The target was a four-helix bundle protein from bacteria of the candidate phyla. Its site was a helical surface that combined exposed tyrosines with charged and polar side chains, and the binder was a nanobody of 122 residues.

Target sequence: MQFLNGFRKLIVWQEAHKLTVQIYKETAGFPKTELYGITNQLRRASSSIGAQIAEGSRMKTAAHRSVYYERAYASAAEVDNFLQLSLDLKYFRHENYENVLSAVNRVSYLLHQLIESLEK

Starting nanobody: QVQLVESGGGSVQPGESLRLSCQASGRLSSFFLMAWYRQAPGKQRELVARILVRGDTHYGDSAWGRFTISRDNTRNTVYLQMTSLNVEDTAVYYCNGQKLDEANPSETLTYWGRGTQVTVSS

Folding the sequences together gives this model.
């Protein structure tokens, strides 16, 4: 059993990391002309979620932590945006799009819960 | 037991408005996503609108610009305000809610209401 510490204990970080891995897998089949376009944008936006959570977890005050967690929440919205674009350009099968979007929505909810916990 | 109960369906003429309601038996905030779907005769069920816990929304193609989804956590109710209705909007409208599986947060528990009929005819 692996000992989790710091941000790795957070369920939202774990789910965000899984989402990022999934996005790397899904975008591997995108046209190579998109490598520095939508592929890059999806990979950057999704990996930013986990990165912002990790950074926020090192902050000393609830107010500072909240700033980073809100940035993570915003990055989830960027993923949603580029997923929609990817679907409309027919780079995603609809079934695969819905699965990834569901993961984005779960991560967004977990971030909401984490941010709310700082207000109490 | 989780229950979603729709209301507000009925018969209207083209161009009119209608507001659907979906009452949740528990706390609405426990659903990470609430949605309206519809199914017209002979067609597959399609997404009308989704709303997340913070109010972020997503609309299906048929609803864009005419329908508005909203939520009221104090009344545990999700609304679908429909305007400029036309005959193609005739369908059974279903409330849908999604929760995390507490035992496995990578999985989703999905709940459906029984539906409410909307009929648009001249």
């Amino acid at each position: 059993m692996q000992f989790l510490n710091g941000f790795r204990k957070l369920i939202v970080w774990q789910e965000a990391h899984k989402l990022t891995v999934q996005i790397y897998k899904e975008t591997a089949g995108f046209p190579k002309t998109e490598l520095y376009g939508i592929t890059n944008q999806l990979r950057r936006a999704s990996s930013s979620i986990g990165a912002q959570i990790a950074e926020g977890s090192r902050m000393k005050t609830a107010a500072h932590r909240s700033v980073y967690y809100e940035r993570a929440y915003a990055s989830a919205a960027e993923v949603d945006n580029f997923l929609q674009l990817s679907l409309d350009l027919k780079y995603f099968r609809h079934e695969n799009y819905e699965n990834v979007l569901s993961a984005v929505n779960r991560v967004s909810y977990l971030l909401h819960q984490l941010i709310e916990s700082l207000e109490k | 037991q989780v229950q979603l109960v729709e209301s507000g369906g009925g018969s209207v003429q083209p161009g009119e408005s209608l507001r659907l309601s979906c009452q949740a038996s528990g706390r609405l905030s426990s659903f990470f996503l609430m949605a309206w779907y519809r199914q017209a005769p002979g067609k597959q069920r399609e997404l009308v609108a989704r709303i997340l816990v913070r109010g972020d929304t997503h609309y299906g193609d048929s609803a864009w610009g005419r329908f508005t989804i909203s939520r009221d956590n104090t009344r545990n109710t999700v609304y679908l305000q429909m305007t400029s209705l036309n005959v193609e909007d005739t369908a059974v409208y279903y409330c849908n809610g999604q929760k995390l599986d507490e035992a496995n947060p990578s999985e989703t528990l999905t709940y459906w209401g029984r539906g409410t009929q909307v009929t648009v005819s001249s």

Residues were numbered sequentially along each chain, without an antibody numbering scheme. At the outset, the binder's CDR1 loop lay against target Asn105, Arg106 and Tyr109. CDR2 reached a patch that included target Glu70, Tyr73 and His112, while CDR3 extended from target Arg106 and Tyr109 to Ile11, Glu15 and Lys18. All structures and changes in binding came from computation, not experiment. Each trial made one replacement in the current lead, the best design up to that point.

Assessment of S106R, in the first trial, suggested poorer predicted binding. Binder Ser106, in CDR3, had hydrogen-bonded to target Glu15 and Lys18 and formed a backbone hydrogen bond with target Arg106. The new arginine bonded to target Gln14 and made a salt bridge with Glu15, but brought its positive charge close to Lys18. That repulsion, with the loss of hydrogen bonds from binder Ser29 and Thr108, may have outweighed the gains.

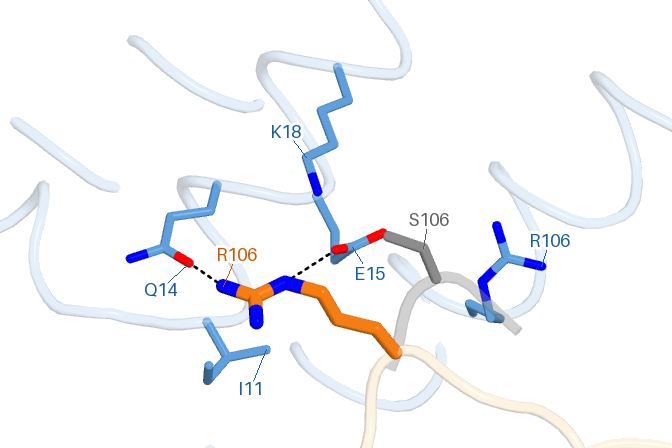
S106R with target Ile11, Gln14, Glu15, Lys18 and Arg106, showing the old side chain in gray, the new one in orange and the target residues in blue. Only one of the repeated predictions is pictured each time, with dashes for its possible hydrogen bonds; the text follows the consensus of the predictions, so the two can differ.

Edited by L33F, the binder was predicted to hold the target less strongly. Leu33 in CDR1 had only grazed target Asn105, whereas phenylalanine packed against it. New contacts appeared elsewhere, but binder Ser29, Leu52 and Leu100 each lost one, so the ring may have shifted the interface unfavorably.

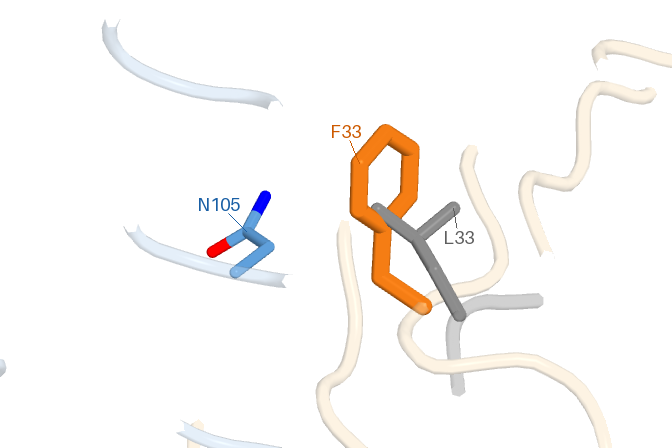
L33F beside target Asn105.

When L100F was made, modelled binding fell sharply. Leu100 in CDR3 had rested against target Arg106, Tyr109 and Leu110, but the variant could not be placed on the target with confidence. A rigid aromatic ring was possibly too bulky for that space.

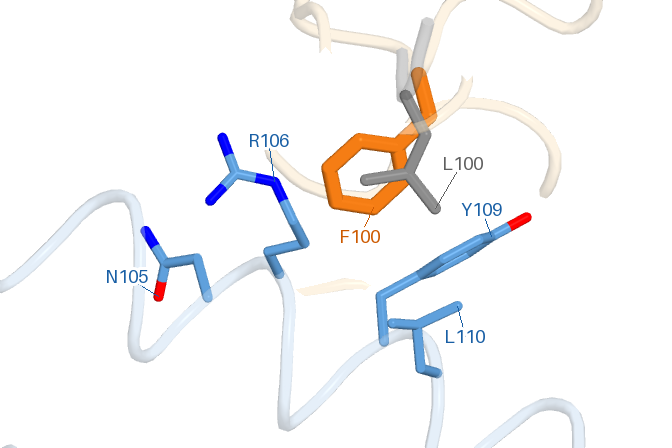
L100F with target Asn105, Arg106, Tyr109 and Leu110.

With D56E, binding was expected to be better, and the variant became the current lead. Both aspartate and glutamate at this CDR2 position hydrogen-bonded to target Tyr73, and binder Thr108 gained a bond to target Ser102. The extra methylene may have let the carboxylate reach the tyrosine while the binder settled more comfortably.

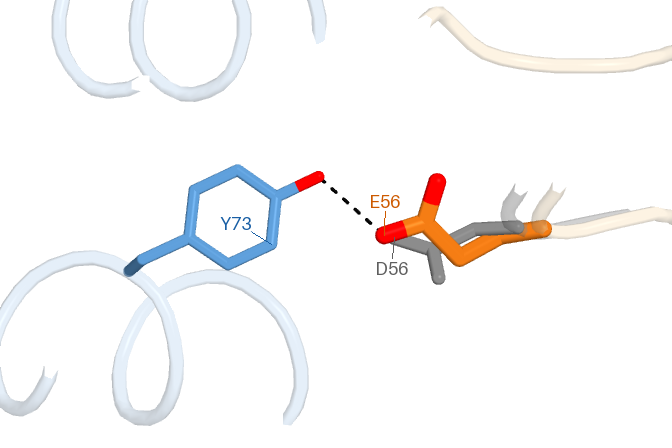
D56E beside target Tyr73.

Evaluation of F32M pointed to better predicted binding, and it was carried forward with D56E. Phe32 in CDR1 had lain against target Asn105, Arg106 and Tyr109. Methionine kept the latter two contacts, while binder Leu33 now packed against Asn105. A flexible hydrophobic chain perhaps followed this surface better than a flat ring.

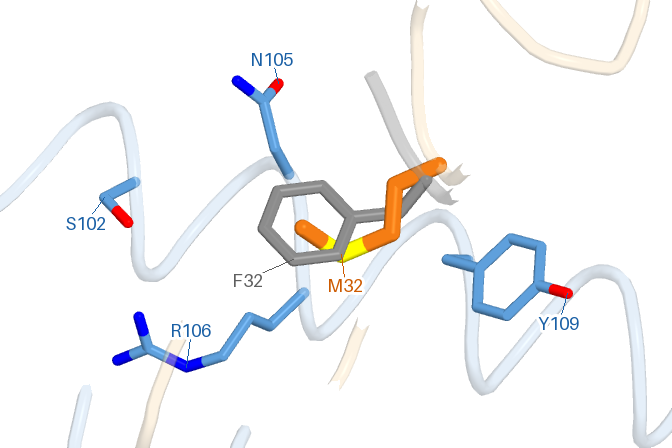
F32M with target Ser102, Asn105, Arg106 and Tyr109.

A binder carrying S29L was predicted to bind far less strongly. Ser29 in CDR1 had made a backbone hydrogen bond to target Tyr109, and no reliable bound arrangement emerged with leucine. A backbone contact did not by itself explain the sensitivity, although the loop's shape may have depended on a small or polar residue.

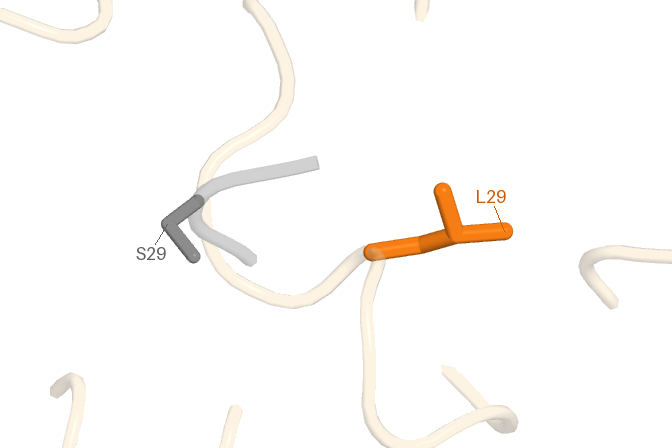
S29L, with the variant superimposed on the earlier design's pose and no target residue near enough to draw.

When S30G was introduced, computed binding stayed about the same, and the current lead was kept. Serine and glycine at this CDR1 position both merely brushed target Tyr109, which suggested that the hydroxyl contributed little.

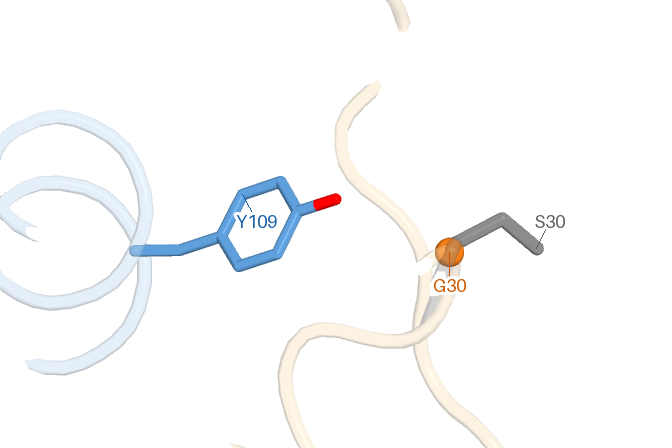
S30G beside target Tyr109.

With V53I, binding was expected to be comparable, and valine was retained. Either residue at this CDR2 position sat against target Tyr109 and His112. The smaller branched side chain apparently covered these rings adequately, and the added carbon found no new partner.

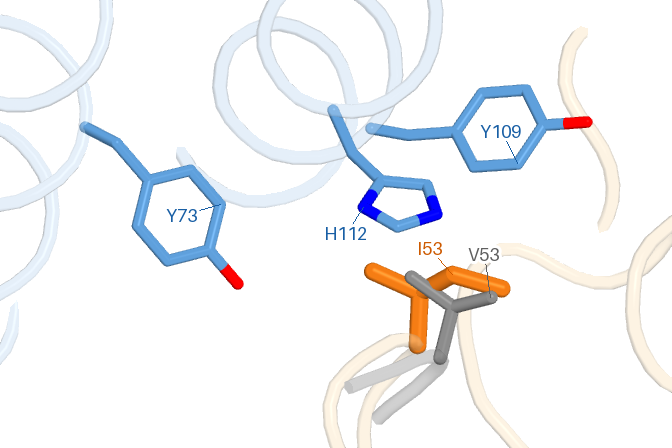
V53I with target Tyr73, Tyr109 and His112.

Modelling of R50F suggested much poorer binding. Arg50 in CDR2 had formed a salt bridge with target Glu98 in the starting design, but in the current lead it made only glancing contact with target Leu101. The phenylalanine variant yielded no trustworthy complex. So slight a contact could not account for this, though arginine may have supported the loop or complemented the nearby negative charge.

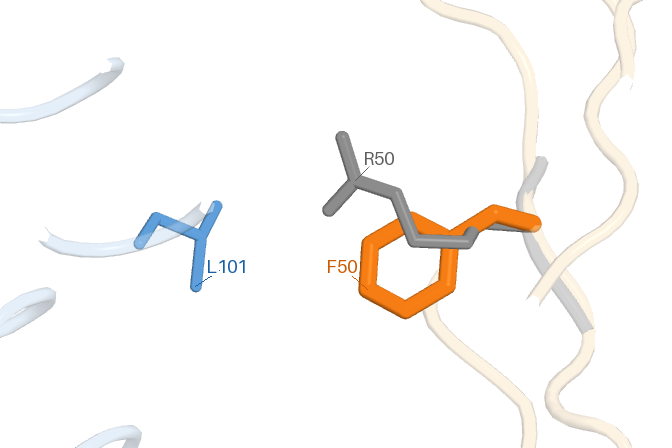
R50F near target Leu101, with the variant superimposed on the earlier design's pose.

Edited by M32S, the binder was predicted to attach less strongly. Met32 in CDR1 had packed against target Arg106 and Tyr109, whereas serine reached only Tyr109. A new hydrogen bond between binder His58 and target Asp80 apparently did not make up for the lost nonpolar surface.

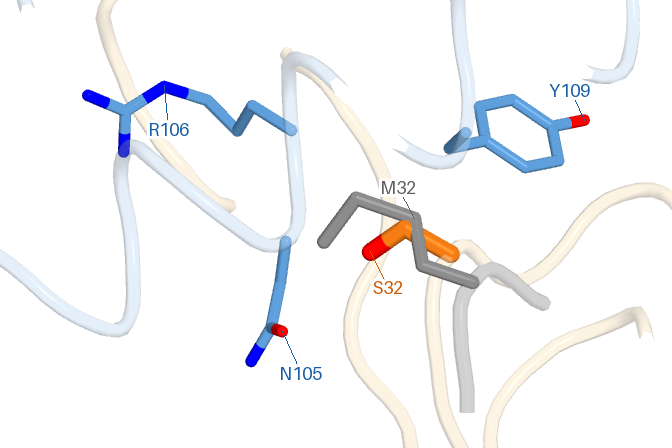
M32S with target Asn105, Arg106 and Tyr109.

When R54H was made, computed binding dropped steeply. Arg54 in CDR2 had formed a salt bridge with target Glu70, lain against Tyr73 and hydrogen-bonded to His112. Histidine engaged only Tyr73, through packing and a hydrogen bond, and binder Glu56 lost its hold on that tyrosine. Being shorter and mostly uncharged, histidine probably could not replace the link to Glu70.

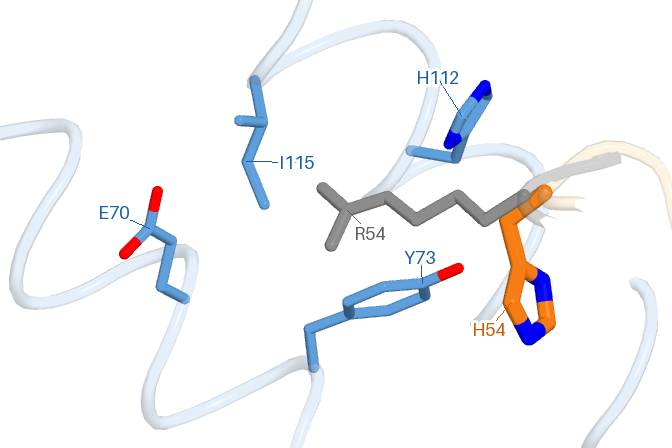
R54H with target Glu70, Tyr73, His112 and Ile115.

With S106G, binding was expected to be similar, and serine stayed in the current lead. Glycine at this CDR3 position gave up the hydrogen bonds to target Glu15 and Lys18 but preserved the backbone bond to target Arg106. The lost bonds seemed to be worth little, as is common where water competes for polar groups.

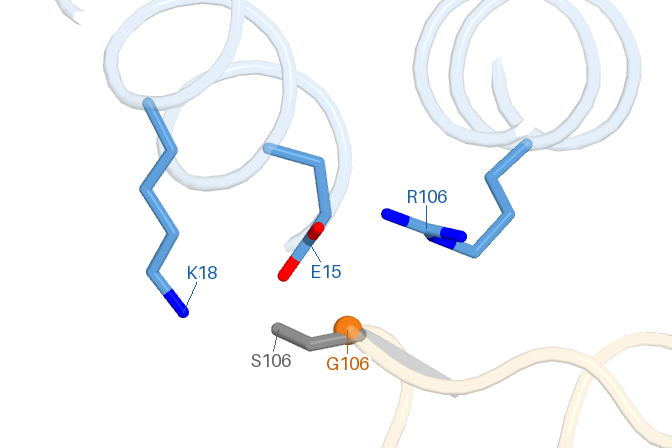
S106G with target Glu15, Lys18 and Arg106.

Assessment of R54F indicated far poorer predicted binding. Phenylalanine packed against target Tyr73 and His112 but could form neither the arginine's salt bridge with Glu70 nor its hydrogen bond to His112. Binder Glu56 again lost its contacts with target Tyr73, and binder Ser29 its bond to Tyr109. Together with the histidine result, this implied that ring packing was no substitute for arginine's charge and reach.

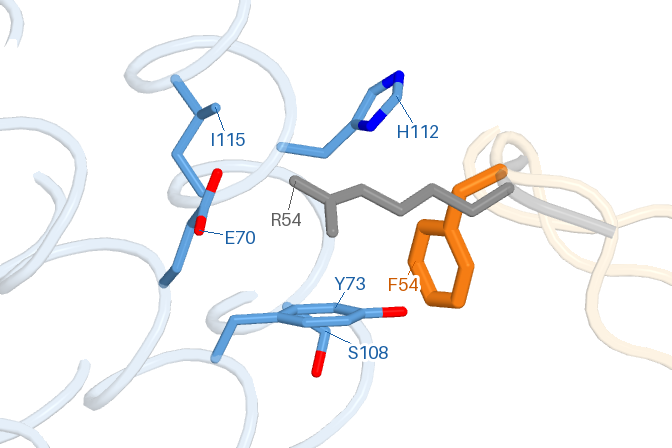
R54F with target Glu70, Tyr73, Ser108, His112 and Ile115.

A binder carrying P105V was predicted to bind about as strongly, and the replacement was not adopted. Pro105 in CDR3 had touched target Ile11 and made a backbone hydrogen bond to target Arg106. Valine kept both and added packing against target Glu15, so proline's rigidity appeared dispensable.

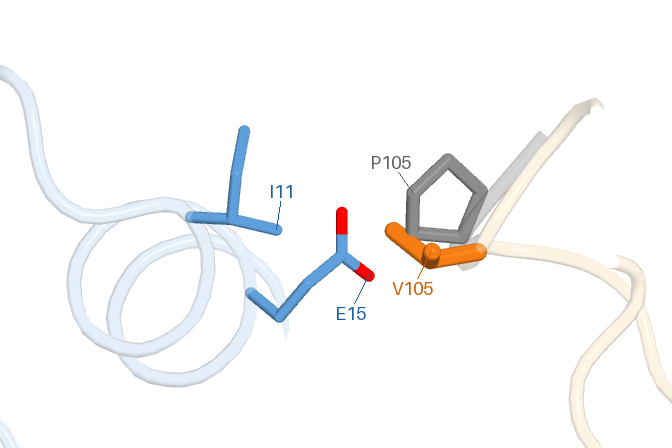
P105V with target Ile11 and Glu15.

When L100V was introduced, modelled binding rose, and this variant became the current lead. Valine kept the leucine's contacts with target Arg106 and Tyr109 but gave up Leu110, while binder Met32 gained contact with target Asn105. A shorter side chain in CDR3 may have let CDR1 settle closer, a reading consistent with the poor result for phenylalanine here.

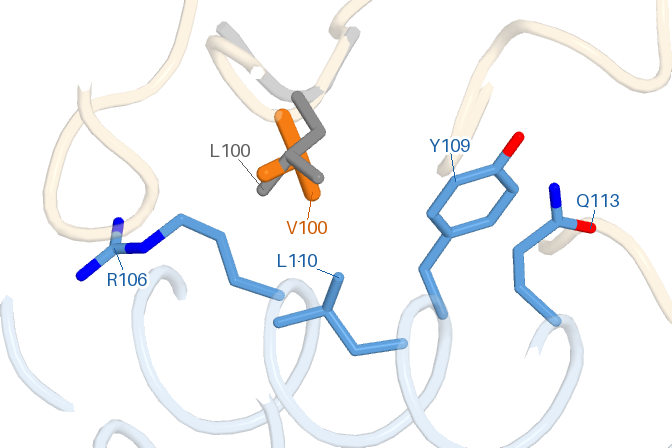
L100V with target Arg106, Tyr109, Leu110 and Gln113.

With M32E, binding was expected to be much poorer. Glutamate lay against target Asn105, Arg106 and Tyr109 just as methionine had, so the contacts alone did not explain the difference. No salt bridge with Arg106 appeared, and the likely cost was that of partly burying an unpaired charge.

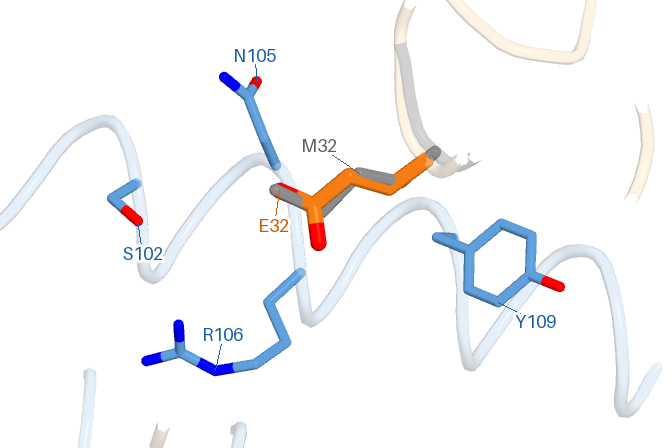
M32E with target Ser102, Asn105, Arg106 and Tyr109.

The best design overall combined F32M, D56E and L100V, and its predicted binding was far better than that of the starting nanobody, with a confidently modelled interface.

Final nanobody: QVQLVESGGGSVQPGESLRLSCQASGRLSSFMLMAWYRQAPGKQRELVARILVRGETHYGDSAWGRFTISRDNTRNTVYLQMTSLNVEDTAVYYCNGQKVDEANPSETLTYWGRGTQVTVSS

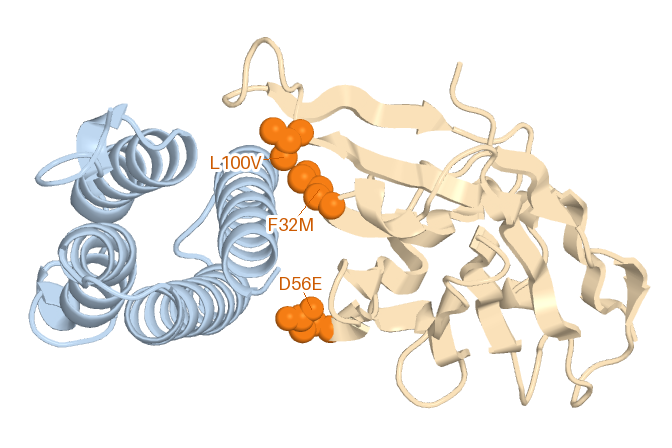
The whole final complex, with the target in pale blue, the binder in pale orange and the side chains introduced by F32M, D56E and L100V as orange spheres.

The predictions favored a binder that engaged two patches of this target. Against target Asn105, Arg106 and Tyr109, they preferred nonpolar side chains of moderate size: a flexible methionine at binder position 32 and a compact valine at 100, with valine or isoleucine at 53 spanning target Tyr109 and His112. At target Glu70, Tyr73 and His112, they preferred long, charged side chains, with arginine at binder position 54 for the salt bridge and glutamate at 56 for the tyrosine. Binder positions 105 and 106 tolerated the small replacements tried, which preserved their backbone bonds to target Arg106.

The predictions disfavored phenylalanine at binder positions 33, 50, 54 and 100, histidine at 54, serine or glutamate at 32, and arginine at 106, close to target Lys18. They also favored keeping binder Ser29 and Arg50, whose modest contacts understated the computed cost of the replacements tried there.